Mutations in a minibinder against a Fido domain-containing protein

The target is a Fido domain-containing protein from the Terrabacteria group.

Target sequence: MRYLRLEDLLTLADDLGVPHIRDLGLLDSAAHRPQSSLFGRDAYPSLFEKAAVLLESIVRNHPLVDGNERLGWLSAVVFLGLNAVALDAPDDAAYDLVIGVATGSASGAESARMLEEWSRPSEASRAGR

Starting binder sequence: DELEELEKIIKIAAKGVFQALKMEDPSGDMKKKFRKIMKRIFKLLGRPFSEEAVETMMKEFFQ

A model of the two together, with the target as the first chain:
């Protein structure tokens, strides 16, 4: 399991052109949340729960002055890619999820479920199951 | 095999980069940022940067 470090998030933010940090502690927390443990167990056991909490920690807690949605999505993509998962979301759905996370209308569990669905072939065609 | 899987991951990650750049960035130099981020991704995955691969992906996404 490969995780993004604080330095990785800072570098990605700079590459995105949004280098101004509002709260470095919140960004550091976002880097570490996916590997958190609770009572000796992984707090986010699935790869997609880890990606979802990374996304949520950046998008909702606003560690940057600007570009939290951009960094959050990019970080989830890169995190999954480092762990051999191709996150292939439709453009409109990706945007809607990020906005839903930002406003609080999408839960962490909902986010993880959607990220997992977009990492499977033809998952949208199975909705009636 | 391993190389083919890494190329697939990089190509899909490029889609994700393009999606991120479209969020809240109506006026940046998206192509310049895309190239910079892709170079970062190649480095993170331990792959030599391929200018040709990135140019191909840019043509696909920035039509």
């Amino acid at each position: 399991m490969r995780y993004l470090r604080l330095e990785d998030l800072l570098t990605l933010a700079d590459d995105l052109g949004v280098p101004h940090i509002r709260d470095l502690g919140l960004l550091d927390s976002a880097a570490h949340r996916p590997q958190s443990s609770l009572f000796g167990r992984d707090a986010y056991p699935s790869l997609f729960e880890k990606a979802a909490v990374l996304l949520e920690s950046i998008v909702r807690n606003h560690p940057l002055v600007d570009g939290n949605e951009r960094l959050g999505w990019l970080s989830a993509v890169v995190f999954l890619g480092l762990n051999a998962v191709a996150l292939d979301a439709p453009d409109d759905a990706a945007y809607d999820l990020v906005i839903g996370v930002a406003t609080g209308s999408a839960s962490g569990a909902e986010s993880a479920r959607m990220l997992e669905e977009w990492s499977r072939p033809s998952e949208a065609s199975r909705a009636g199951r | 095999d391993e190389l083919e899987e890494l190329e697939k991951i990089i190509k899909i990650a490029a889609k994700g980069v393009f999606q991120a750049l479209k969020m809240e960035d109506p006026s940046g130099d998206m192509k310049k940022k895309f190239r910079k981020i892709m170079k970062r991704i190649f480095k993170l995955l331990g792959r030599p940067f391929s200018e040709e691969a990135v140019e191909t992906m840019m043509k696909e996404f920035f039509q």

All structures and binding outcomes described here are computational predictions, and none has been tested by experiment.

The first candidate carries F18->R in helix 1 of the binder, where F18 has no stable contact with the target. Predicted binding is essentially unchanged, and the starting design remains the template for further mutations. R18 forms a salt bridge with target D91 while binder K22 loses its own, so one ion pair probably just replaces another.

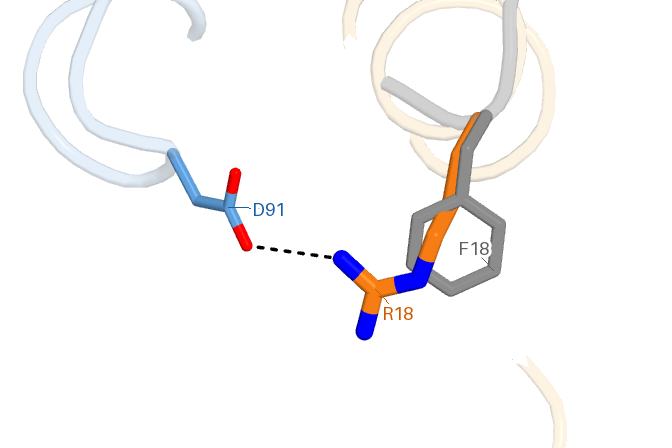
F18->R beside target D91, with the old side chain in gray, the new one in orange and the target in blue. Only one of the repeated predictions is pictured each time, with dashes for its possible hydrogen bonds; the discussion ignores those that don't recur across predictions.

I37->W changes a helix 2 residue that rests against target D15, L16 and L74. The modelled interface deteriorates severely, and the mutation is discarded. No reliable binding arrangement emerges, suggesting that the indole ring is too large for the space that isoleucine fills.

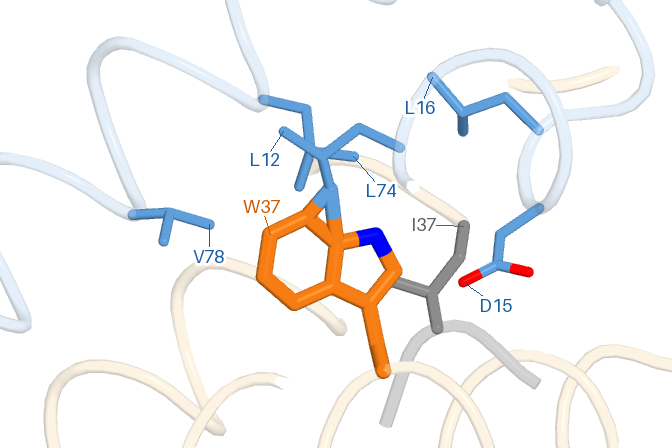
I37->W with target L12, D15, L16, L74 and V78.

In helix 1, I9->Q replaces a side chain lying against target G81 and A84. This candidate is predicted to impair binding and is dropped. Q9 makes no lasting contact, and a new salt bridge between binder K8 and target E123 does not compensate. The small target residues here probably offer a surface better covered by a hydrocarbon than by an amide.

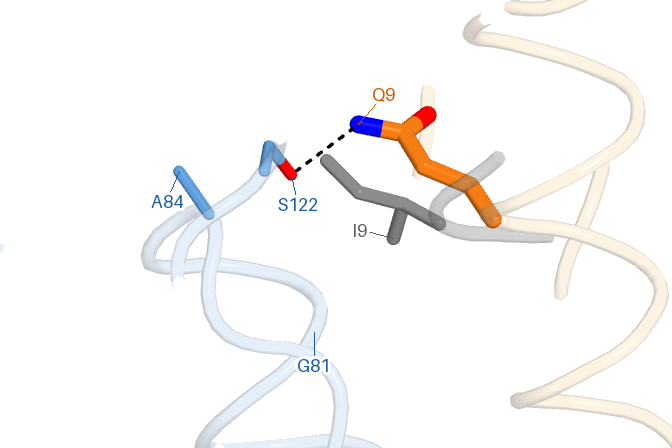
I9->Q with target G81, A84 and S122.

A20->W enlarges a helix 1 residue that touches target L74. Predicted binding is strongly impaired, so alanine stays. The binder can no longer be placed with confidence, as might be expected if the helix runs too close to the target to admit a large ring.

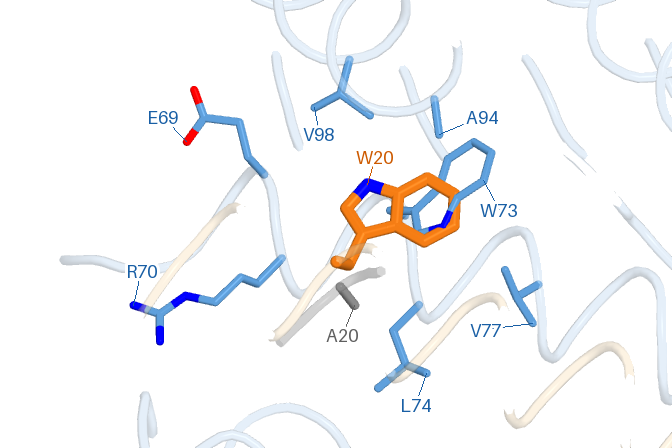
A20->W laid onto the template's pose, with target R70, W73, L74 and V77.

K33->R alters a helix 2 lysine that contacts target L16, hydrogen bonds to its backbone and lies near the like charge of target R70. The modelled interface is about as good as before, and the template stands. R33 lies against target L16 and G17 without the hydrogen bond, apparently an even exchange.

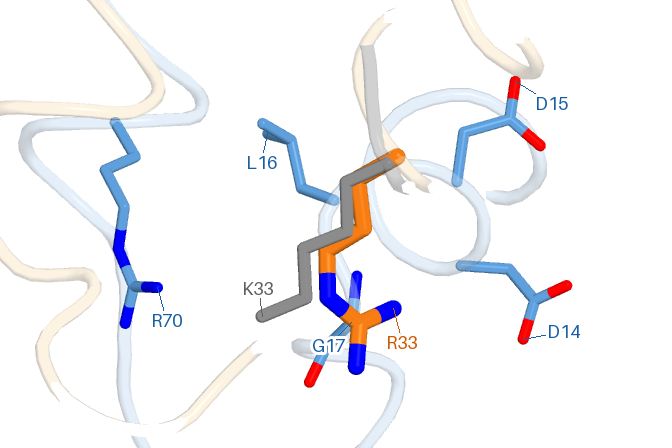
K33->R with target L16, G17 and R70.

The next candidate combines I9->Q with A13->R in helix 1, where I9 covers target G81 and A84 and A13 only grazes target V77. The modelled interface deteriorates sharply, and neither mutation is kept. Q9 shifts to target S122, R13 merely brushes target G81, V85 and S122, and binder Q19 loses its hydrogen bond to target W73. The loss exceeds that from I9->Q alone, suggesting that the long arginine further displaces the helix.

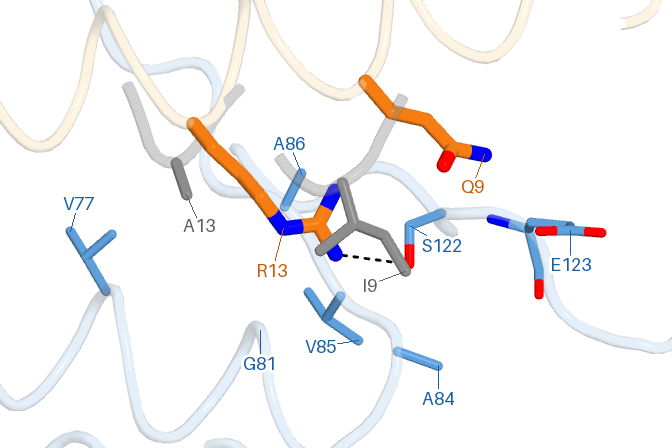
I9->Q and A13->R with target V77, G81, A84 and S122.

M23->F exchanges a helix 1 residue nestled against target W73, Y95 and V98. Predicted binding holds steady, and methionine is retained. F23 keeps these partners and also reaches target E69 and R70. This largely aromatic patch seems to accept either hydrophobic side chain, with no benefit from the wider contact.

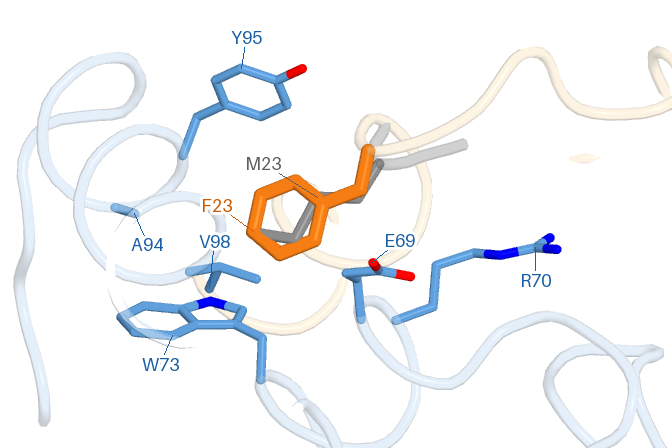
M23->F with target E69, R70, W73, Y95 and V98.

With A20->K, the alanine against target L74 becomes long and positively charged. This is predicted to impair binding severely and is rejected. As with tryptophan, no dependable pose is found. Lack of room would explain both results, and the nearby target R70 may also repel lysine.

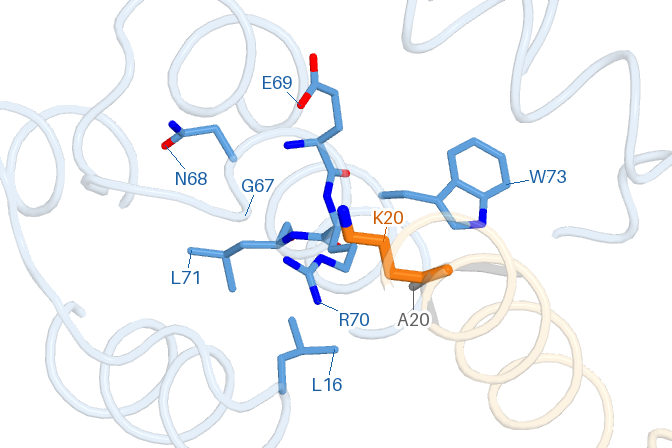
A20->K laid onto the template's pose, with target E69, R70 and W73.

V17->A shortens another helix 1 residue in contact with target L74. The modelled interface improves, and this candidate becomes the template. A17 scarcely reaches L74, but binder A20 now meets target R70 and binder L21 meets target L16, while binder K33 loses its hydrogen bond to the target backbone. The smaller side chain may let the helix settle more closely.

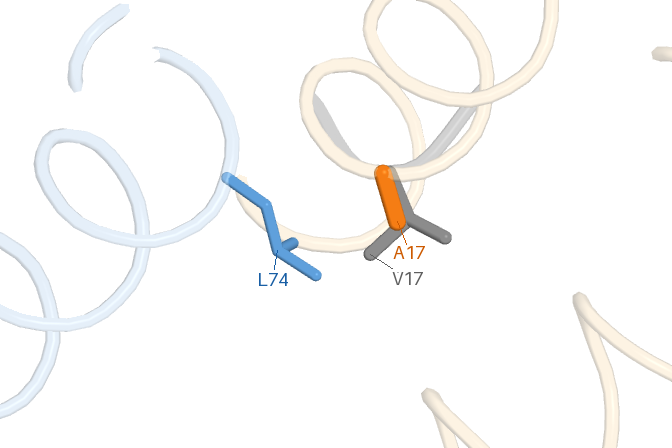
V17->A with target L74.

I12->K places a charge in helix 1 where isoleucine lies along the target loop residues A86, L87 and D88. The mutation is predicted to improve binding and is carried forward. K12 still touches A86 and D88 and adds a salt bridge to D88, while binder K8 gains contact with A86. Lysine probably suits this loop because its aliphatic stem provides packing while its amine pairs with the acid.

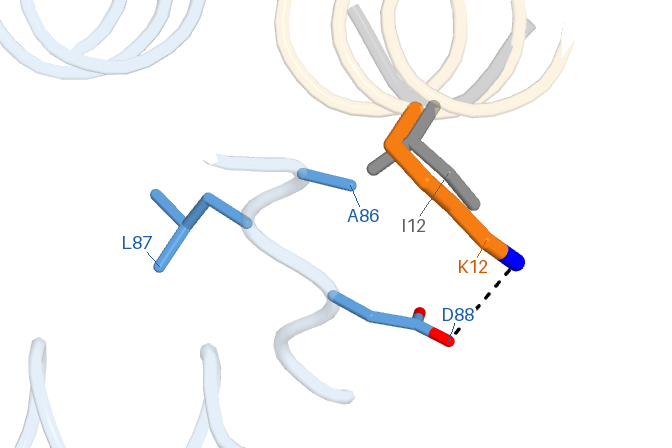
I12->K with target A86, L87 and D88.

L21->A in helix 1 is paired with K36->E in helix 2; the original residues contact target L16 and D15, respectively. Predicted binding suffers greatly, and the template is unchanged. A21 hardly reaches L16, and E36 sets a negative charge beside D15. Binder R40 gains packing against D15, but binder A20 and I41 lose target R70 and V78. Lost hydrophobic contact and charge repulsion are both plausible causes and cannot be separated here.

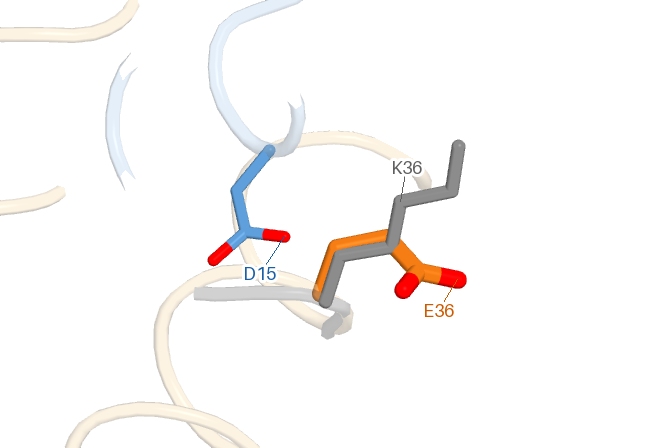
K36->E with target D15.

Another pair joins R40->T in helix 2 with M58->V in helix 3. R40 touches target T11 and L12 and forms a salt bridge with target D15, whereas M58 has no persistent target contact. The modelled interface improves, and both mutations enter the template. T40 keeps T11 and L12 and hydrogen bonds to D15, while V58 remains out of contact. A compact hydroxyl side chain may fit better here, although an indirect contribution from V58 cannot be excluded.

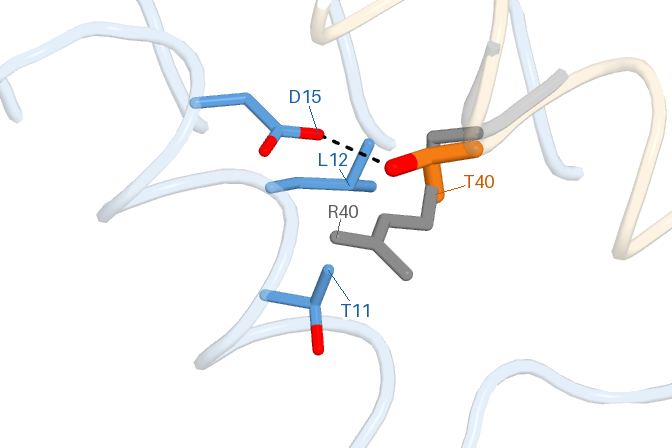
R40->T with target T11, L12 and D15.

K12->L and A17->Y are made together in helix 1, where K12 touches target A86 and pairs with target D88, and A17 just grazes target L74. A large loss of binding is predicted, and both are discarded. Binder L12 contacts target A86, D88 and R120 without a salt bridge, and Y17 presses against target L74, V77 and V78. Binder K8, I9 and Q19 lose contacts with target A86, G81 and W73, respectively. Tyrosine may wedge the helix away, though the missing charge could also matter.

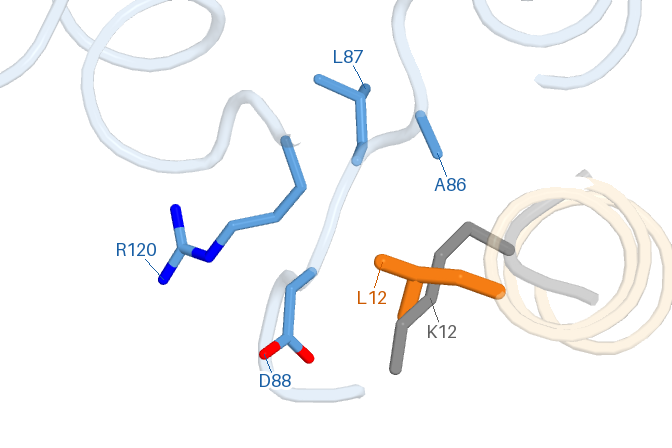
K12->L with target A86, L87, D88 and R120.

In helix 2, K33->R and K36->Q replace lysines that lean on target L16 and D15, respectively. The modelled interface neither improves nor deteriorates appreciably, so the lysines stay. R33 contacts target L16 and G17 but approaches the like charge of target R70, and Q36 still touches D15. A positive charge at position 36 thus appears dispensable.

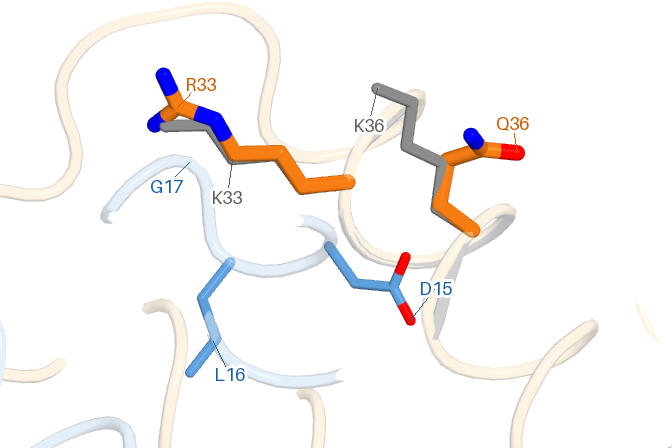
K33->R and K36->Q with target D15, L16 and G17.

E24->A, in the loop after helix 1, accompanies M30->E in helix 2. E24 sits near the like charge of target E69, and M30 makes no regular target contact. Together they are predicted to improve binding and are adopted. A24 rests against target R70, E30 does not engage the target, and binder A20 loses contact with target L74. Relief of repulsion is a likely explanation, but neither mutation is tested alone.

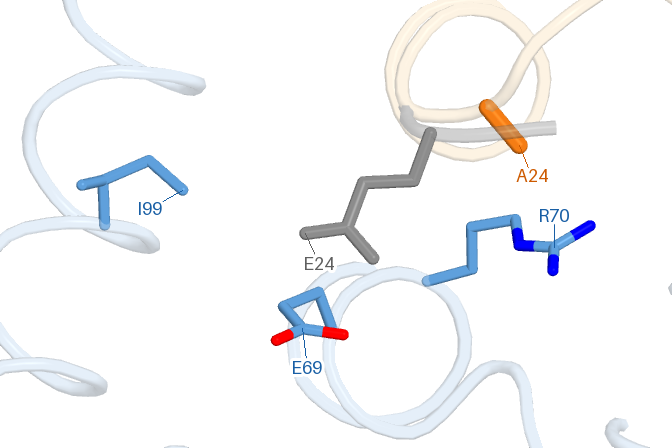
E24->A with target E69, R70 and I99.

F18->R is then made on this template, in which F18 still has no stable target partner. Predicted binding stays level, and the mutation is not retained. R18 again pairs with target D91, and binder A20 regains target L74. The salt bridge may add little because binder Q19 already engages D91.

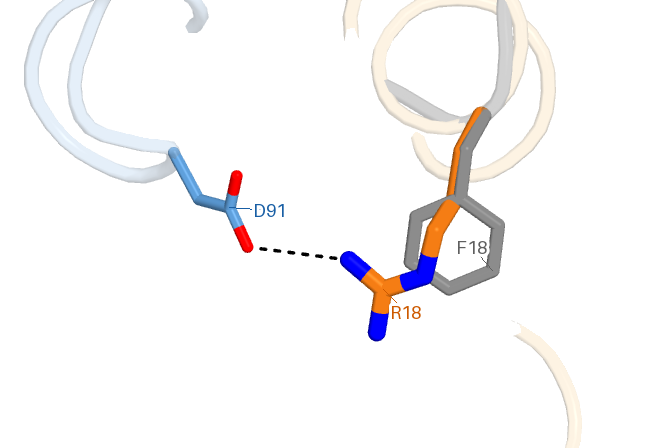
F18->R with target D91.

A related candidate couples F18->R with E51->K in helix 3; neither original residue makes a lasting target contact. The modelled interface is of similar quality, leaving the template as it is. R18 forms the same salt bridge with target D91, and K51 stays clear of the target, which probably explains why its charge reversal has no evident effect.

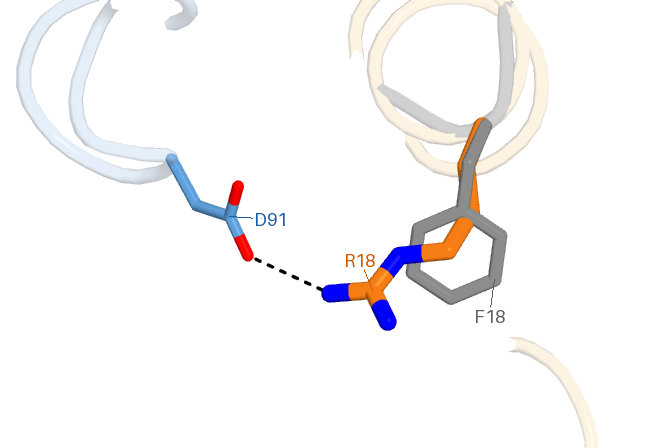
F18->R, from the candidate also carrying E51->K, with target D91.

K15->R and Q19->M alter a polar cluster on helix 1. K15 forms a salt bridge with target D88, Q19 hydrogen bonds to target W73 and D91, and both bond to the backbone of target A89. Little change in binding is predicted, and the pair is set aside. R15 pairs with D91 instead, while M19 lies against target W73, D91 and Y95. The new packing and ion pair may offset the lost polar contacts.

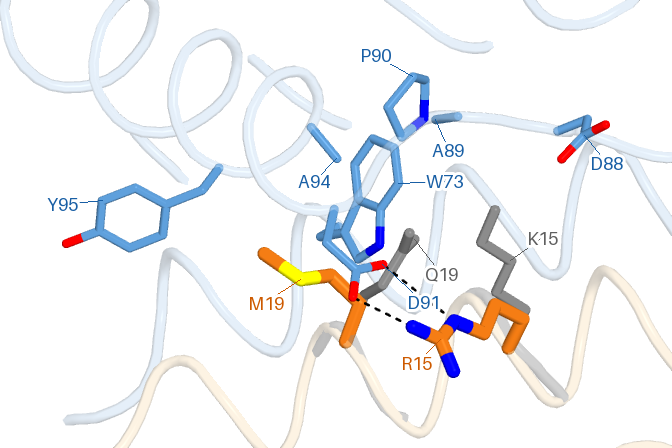
K15->R and Q19->M with target W73, D88, A89, D91 and Y95.

K36->N and I37->H change neighbors in helix 2, both touching target D15, with I37 also reaching target L16 and L74. The modelled interface deteriorates markedly, and the candidate is rejected. The new residues keep those partners, but binder Q19, L21 and T40 lose packing against target D91, L16 and L12, respectively. Since glutamine is tolerated at position 36, the polar histidine ring among leucines is the likelier cause, though it is not isolated.

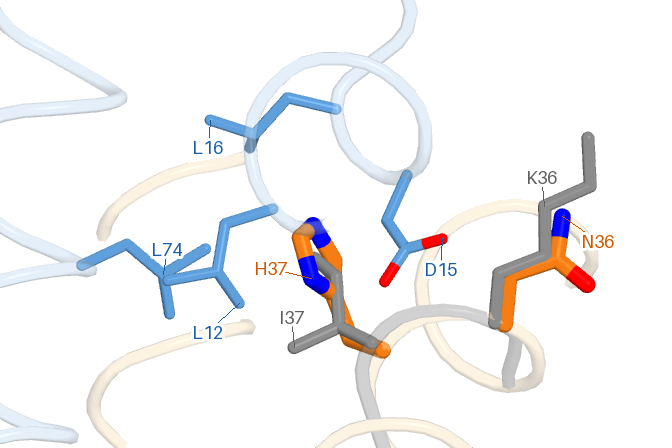
K36->N and I37->H with target L12, D15, L16 and L74.

The best design carries I12->K, V17->A, E24->A, M30->E, R40->T and M58->V. Its interface is modelled with confidence, and it is predicted to bind far better than the starting design.

Final binder sequence: DELEELEKIIKKAAKGAFQALKMADPSGDEKKKFRKIMKTIFKLLGRPFSEEAVETMVKEFFQ

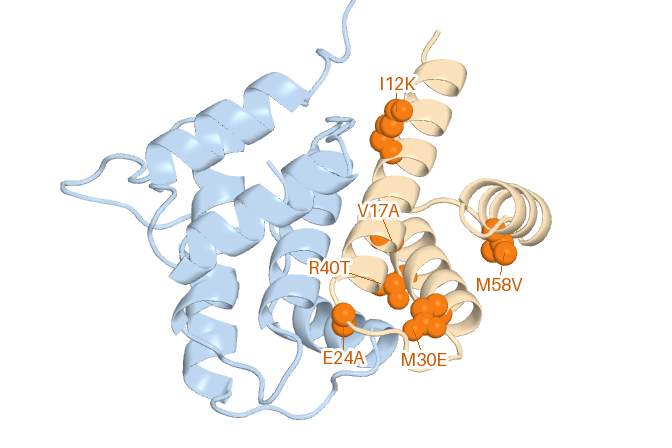
The final complex, with the target in pale blue, the binder in pale orange and side chains that differ from the start as orange spheres.

Against this target, the predictions favor small residues where helix 1 runs close to target R70 and L74, namely alanine at binder positions 17 and 20, and arginine is best avoided at 13. They favor hydrophobic side chains around these: I9 on target G81 and A84, methionine or phenylalanine at 23 on target W73, Y95 and V98, and L21 and I37 on target L16. Binder I41 and L45 also cover target V78 and L82, although they are never varied.

Among polar contacts, the predictions favor lysine at binder position 12 for target D88, while K15 and Q19, or arginine and methionine together, serve the region around target D91. Threonine at 40, facing target D15, and alanine at 24, near target E69, are each favored as part of a paired change. An added salt bridge from position 18 brings no predicted gain. The models argue against bulk at 20 and probably 17, glutamine at 9, the rings tried at 37 and, more tentatively, acidic binder residues beside target D15 or E69.